Engineer: How does a nanobody grip a site that is part helix and part strand, with greasy side chains scattered among lysines and amides? The target is a DUF4440 domain-containing protein from Alphaproteobacteria.

Target sequence: MKIKNFFSQIIILLILLSPVKSTTLSEFEITKQLIWNKEIKIYKSRAESGLNYYINNTSQNYIGWPPGLEKPMGYDQLKLNQTKITFPNSEKIQLFFDNIVIEDNTAIIYYHTHRTVLPNGNKVNQRYHICHVWSKNKKNEWKLLGAMGRLVNSS

Starting nanobody, numbered sequentially rather than by an antibody scheme: QVQLVESGGGSVQAGGSLRLSCAASGTLGDIQSMGWFRQAPGKEREGVAALLTGDGSTYYADSVKGRFTVSLDNAKNTVYLQMNSLKPEDTALYYCAASTYVSVNDISPDYVKYWGQGTQVTVSA

Co-folded model of the target and the binder:
Amino acid sequence: MKIKNFFSQIIILLILLSPVKSTTLSEFEITKQLIWNKEIKIYKSRAESGLNYYINNTSQNYIGWPPGLEKPMGYDQLKLNQTKITFPNSEKIQLFFDNIVIEDNTAIIYYHTHRTVLPNGNKVNQRYHICHVWSKNKKNEWKLLGAMGRLVNSS
Amino acid sequence: QVQLVESGGGSVQAGGSLRLSCAASGTLGDIQSMGWFRQAPGKEREGVAALLTGDGSTYYADSVKGRFTVSLDNAKNTVYLQMNSLKPEDTALYYCAASTYVSVNDISPDYVKYWGQGTQVTVSA
Repeated sequence: MKIKNFFSQIIILLILLSPVKSTTLSEFEITKQLIWNKEIKIYKSRAESGLNYYINNTSQNYIGWPPGLEKPMGYDQLKLNQTKITFPNSEKIQLFFDNIVIEDNTAIIYYHTHRTVLPNGNKVNQRYHICHVWSKNKKNEWKLLGAMGRLVNSS
Repeated sequence: QVQLVESGGGSVQAGGSLRLSCAASGTLGDIQSMGWFRQAPGKEREGVAALLTGDGSTYYADSVKGRFTVSLDNAKNTVYLQMNSLKPEDTALYYCAASTYVSVNDISPDYVKYWGQGTQVTVSA
């Protein structure tokens, strides 16, 4: 996590001394922010270094179903896709957090995206609903385990 | 609701510096980014700089990279824009903005949820 603690170290220190601005972040809020920051960095990294961050934060047991594929794809296909993406590129995407469920070592995050510029620079108006499943491994690392996305009709 | 109050605008000679401040108040829990937009006469409002509240990442318009710095003081809920090496083309009405979305590699006004009233920056030759 950030930065995780861009300010959380101050918050933790101040809990006993300054209750007005001091909040104890719940375990839920800490995990939510960690997962959301990982999602943001997946997309931010695409324009700068392709899929490297995505691959490094995805379980080897991953199975996902991106929009437009006839069947789900696994981790090996994700790694192969890195050879097909050009970077740096001009991609522009907006991310909108919707919801998250966290139980034990499992997190299911829901968000939507709006891509306005493709990696090749072409302007588009692509909107997707995304569901990602994250799992915490034995090393206490959150890794992407499953994914499903759907294209949202613009009309 | 969120209120954004800008201050620090004014007139300065080319090459000078100004620091804008934007104090945020209200229910800030859903805010994902804060930043600055500007609008020159006869032009569309454009993104200047933005900061993600989650990880502190910053974004800058190409025209201001290296000259402007956006920062956040979480204890005061205040975002700053330090503007150095000002040029006449930086003359504009500057708006503080807060958003509930994250924009990757772009600073778009279309999804800004809260705007300040604006503070004028005038840079003379």

Analyst: Every structure and outcome here is computed, not measured. Initially, the binder's CDR3 lies along a target strand, with V102 and V104 making backbone hydrogen bonds to target L95 and I93 while their side chains rest against a helix. Each candidate is compared with the parent, the best design so far.

Engineer: Is V102I likely to hurt the interaction?

Analyst: Yes, it likely does. Isoleucine keeps valine's backbone bond and its packing on target I40, and adds packing on target L95. The contacts alone don't explain the loss.

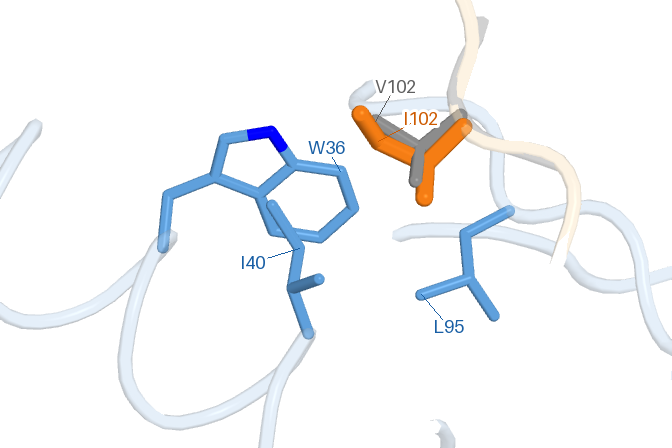
V102I near target W36, I40 and L95, with the old side chain gray, the new one orange and target residues blue. Dashes in these pictures mark polar contacts in a single prediction; a bond that most other predictions lack is treated as absent in the text.

Engineer: True or false: Q32M would favor binding.

Analyst: False; it is predicted to disfavor binding strongly. In CDR1, Q32 hydrogen-bonds to target W36, whereas methionine leaves no reliable pose. Its thioether is probably a poor substitute for the amide.

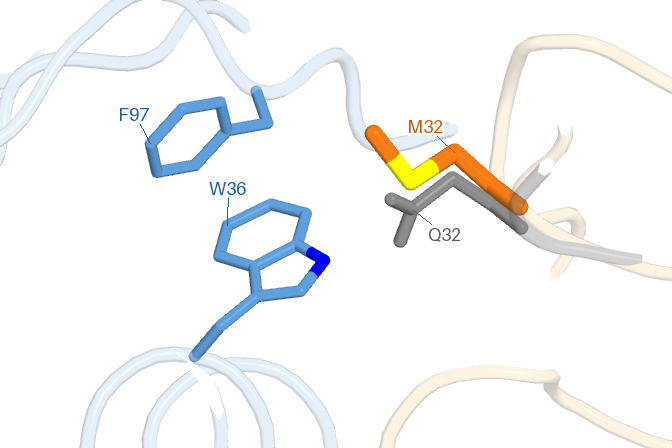
Q32M near target W36 and F97.

Engineer: Is the binder worse after S57Y?

Analyst: Yes, it is predicted to bind worse. This CDR2 serine only grazes target K44, and tyrosine packs against it. The added contact evidently isn't enough to make the ring worthwhile.

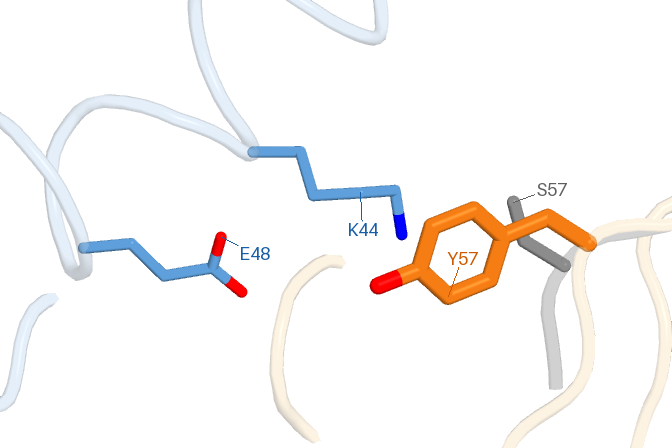
S57Y near target K44 and E48.

Engineer: Would Y111F hurt?

Analyst: No, the interaction probably stays about the same. In CDR3, Y111 packs on target Q94 and F96 and hydrogen-bonds to target H114. Phenylalanine keeps only the Q94 contact, in a shifted pose, so the hydroxyl seems dispensable. The parent retains tyrosine.

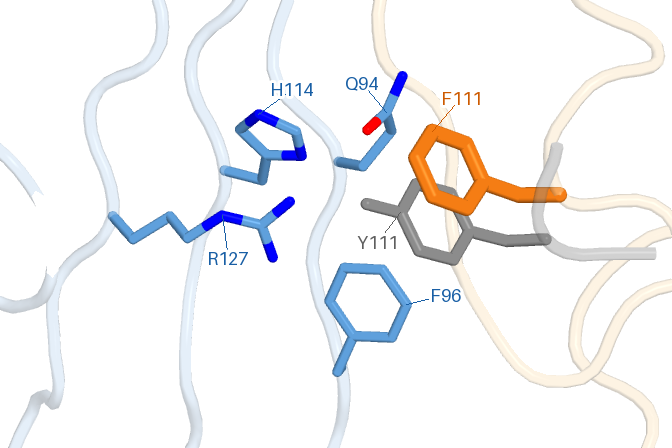
Y111F near target Q94, F96 and H114.

Engineer: True or false: L52S would help.

Analyst: False; modelled binding weakens. This CDR2 leucine only brushes target I40, yet with serine the pose becomes uncertain. Its hydrophobic bulk may support the neighboring loops.

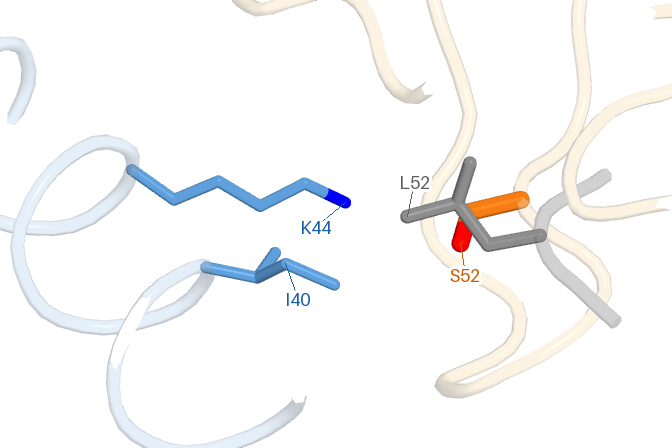
L52S near target I40 and K44.

Engineer: Does S103T make a worse binder?

Analyst: Yes, by prediction. S103 sits between the strand-pairing valines, lightly touching target I93 and Q94. Threonine keeps a hydroxyl but gives no dependable pose, perhaps because this spot tolerates little extra bulk.

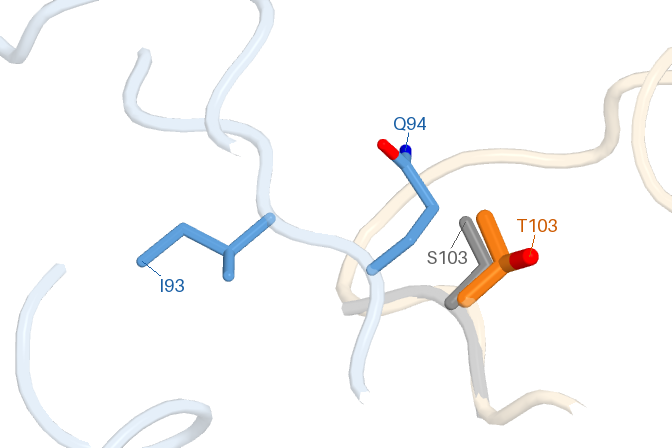
S103T beside target I93 and Q94.

Engineer: Is Y101P likely to hurt?

Analyst: No, it should actually help. Both residues pack on target F96, though the pose shifts. Proline restricts the backbone and may hold CDR3 ready for strand pairing. This candidate becomes the parent.

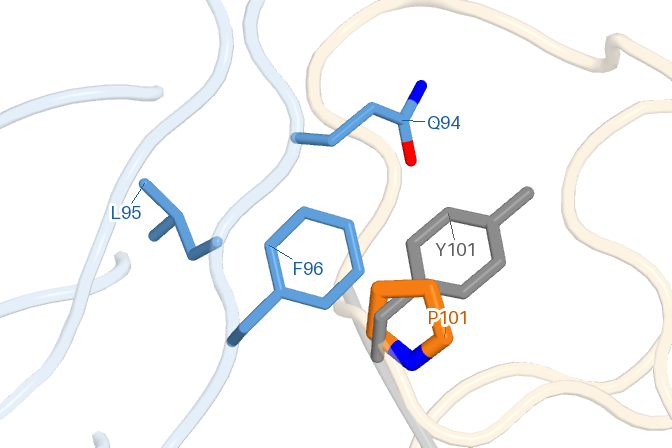
Y101P near target Q94, L95 and F96.

Engineer: True or false: V104T would favor binding.

Analyst: False; a large loss is predicted. Valine packs on target Y43, K44, I93 and L95. Threonine keeps the strand pairing and adds a hydrogen bond to the I93 backbone, but loses L95. Burying a hydroxyl in this largely greasy pocket probably costs more than the bond repays.

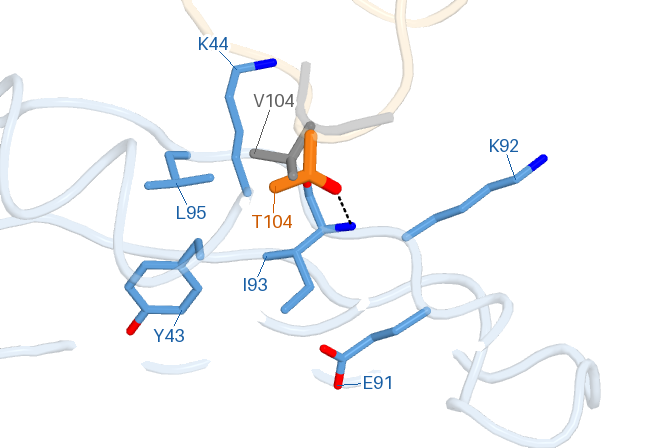
V104T among target Y43, K44, I93 and L95.

Engineer: Is the binder worse with G54L?

Analyst: No, it is expected to bind better. In CDR2, glycine hardly reaches target N37, while leucine packs on target Q33 and N37, plausibly filling empty space along the helix. Binder N105 gains a backbone hydrogen bond to target K92, though binder S57 stops packing on target K44. The edit carries forward.

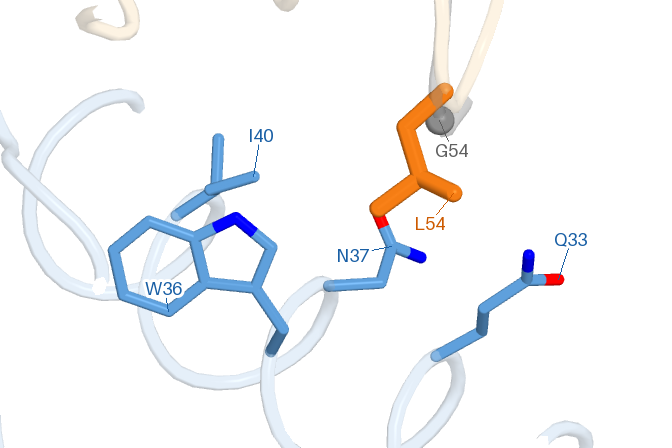
G54L near target Q33, W36, N37 and I40.

Engineer: Would L52F+S57E hurt the interaction?

Analyst: Yes, it likely would. Phenylalanine packs on target K44, where leucine only skimmed target I40, and glutamate replaces serine's hydrogen bond to K44 with a salt bridge. Meanwhile, binder V102 loses packing on target W36, and binder V104 on target L95. Those losses may outweigh the gains, but neither edit can be blamed individually.

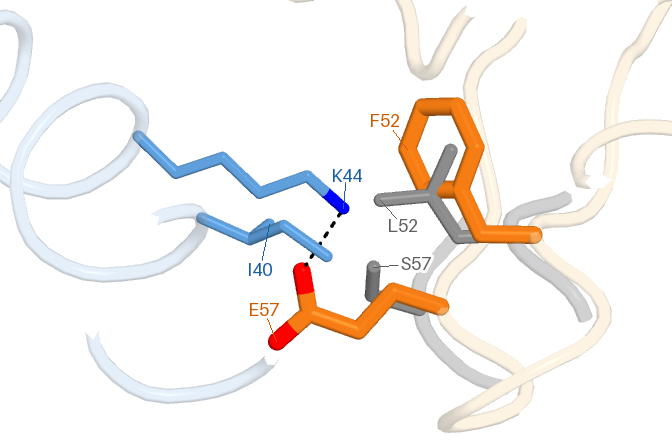
L52F+S57E near target I40 and K44.

Engineer: True or false: D55N would favor binding.

Analyst: True, according to the predictions. This CDR2 residue trades a salt bridge with target K44 for a hydrogen bond to target N37. K44 loses binder S57 but now hydrogen-bonds to binder N105 and the backbone of binder T58. That network may be worth more than the ion pair. This is the new parent.

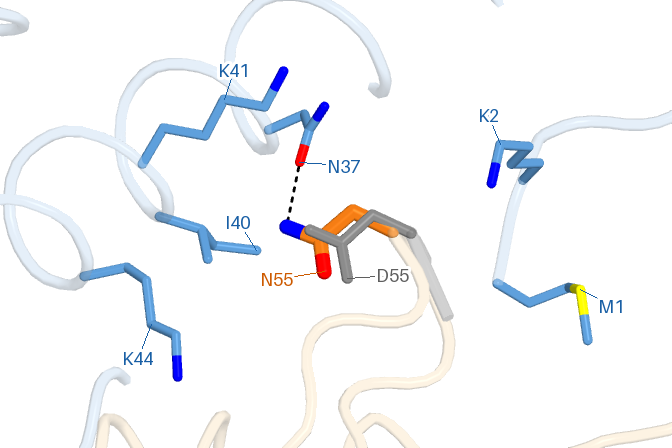
D55N near target N37, K41 and K44.

Engineer: Does T53N leave a worse binder?

Analyst: Yes, far worse in the model. Neither residue makes a lasting target contact, yet binder Y59 loses its hydrogen bond to target K92, and binder N105 loses those to target K44 and K92, bonding to the target's E91 backbone instead. Threonine may help shape CDR2.

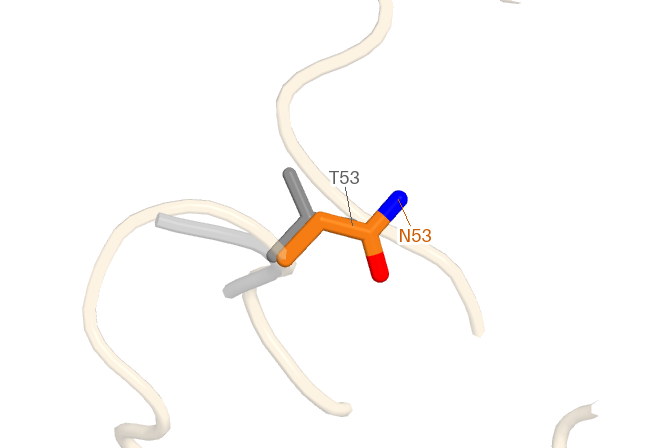
T53N, with the old binder laid onto the new pose and no target residue close enough to draw.

Engineer: Is S103L likely to hurt?

Analyst: Yes, it likely hurts a great deal. In this parent, serine hydrogen-bonds to target Q94. Leucine merely packs there, and binder T58 loses its backbone bond to target K44. Taken with threonine's result, this suggests a need for something both small and polar.

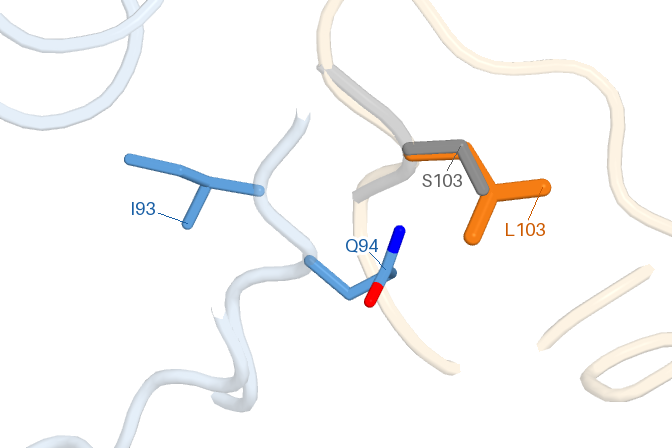
S103L beside target I93 and Q94.

Engineer: True or false: V102Y would improve binding.

Analyst: False; predicted binding falls sharply. Valine now packs on target W36, I40 and L95. Tyrosine keeps the backbone bond but packs only on I40, and binder V104 also loses L95. Since isoleucine fares worse too, the space seems sized for valine.

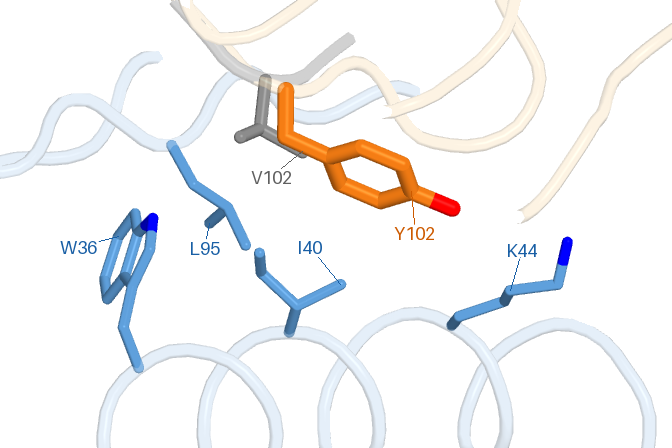
V102Y near target W36, I40 and L95.

Engineer: Is the binder worse after G56K?

Analyst: No, it should bind about the same. Neither glycine nor lysine at this CDR2 position engages the target steadily, so the charge probably sits in solvent. The parent is unchanged.

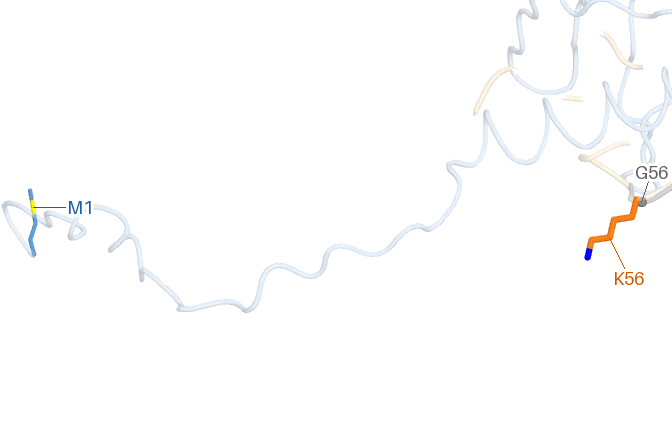
G56K with target M1.

Engineer: Would L54V hurt?

Analyst: Yes, a large loss is expected. Leucine packs on target Q33, W36 and N37, while valine just brushes target N37 and I40. Binder T58 and Y59 also lose hydrogen bonds. Like glycine, valine appears too short to lie along the helix.

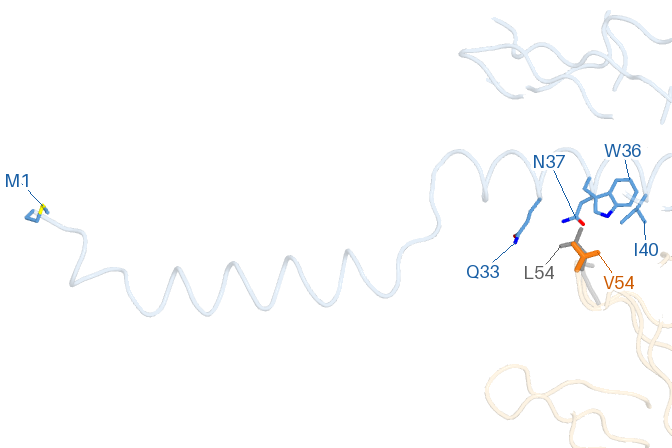
L54V near target Q33, W36, N37 and I40.

Engineer: True or false: L52I+V104I would favor binding.

Analyst: True, as modelled. I52 packs on target I40, which leucine only grazed. I104 keeps valine's backbone bond and its packing on target Y43, K44, I93 and L95, although binder V102 loses L95. A snugger hydrophobic fit is plausible, but the credit can't be divided. Both edits carry forward.

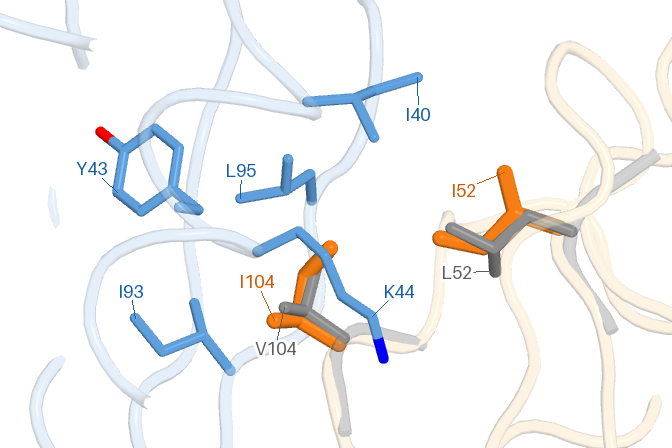
L52I+V104I near target I40, Y43, K44, I93 and L95.

Engineer: Which design comes out best?

Analyst: That one, L52I+G54L+D55N+Y101P+V104I relative to the start. It is predicted to bind far better than the starting nanobody, with a confidently modelled interface.

Final sequence: QVQLVESGGGSVQAGGSLRLSCAASGTLGDIQSMGWFRQAPGKEREGVAALITLNGSTYYADSVKGRFTVSLDNAKNTVYLQMNSLKPEDTALYYCAASTPVSINDISPDYVKYWGQGTQVTVSA

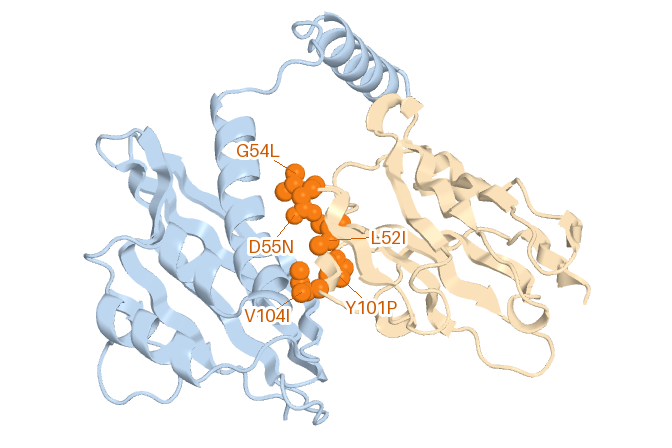
The final complex, with the target pale blue, the binder pale orange and side chains that differ from the start as orange spheres.

Engineer: So what does this target want from a binder?

Analyst: The predictions favor a CDR3 whose backbone pairs with target I93 and L95. It needs closely fitted side chains: proline at 101 against target F96, valine at 102 against target W36 and I40, serine at 103 bonding to target Q94, and a branched hydrophobe at 104 between helix and strand.

Along the target helix, they favor binder Q32 bonding to W36, leucine at 54 reaching Q33, W36 and N37, and neutral asparagine at 55 bonding to N37. Position 52 suits an aliphatic residue, with isoleucine tried only alongside I104. Binder T53 is worth keeping despite making no steady contact, while G56K and Y111F appear tolerated.

They disfavor extra bulk at binder positions 57, 102 and 103, a hydroxyl at 52 or 104, a short side chain at 54 and methionine at 32. An added contact or salt bridge is no guarantee of better predicted binding, especially when the surrounding packing loosens.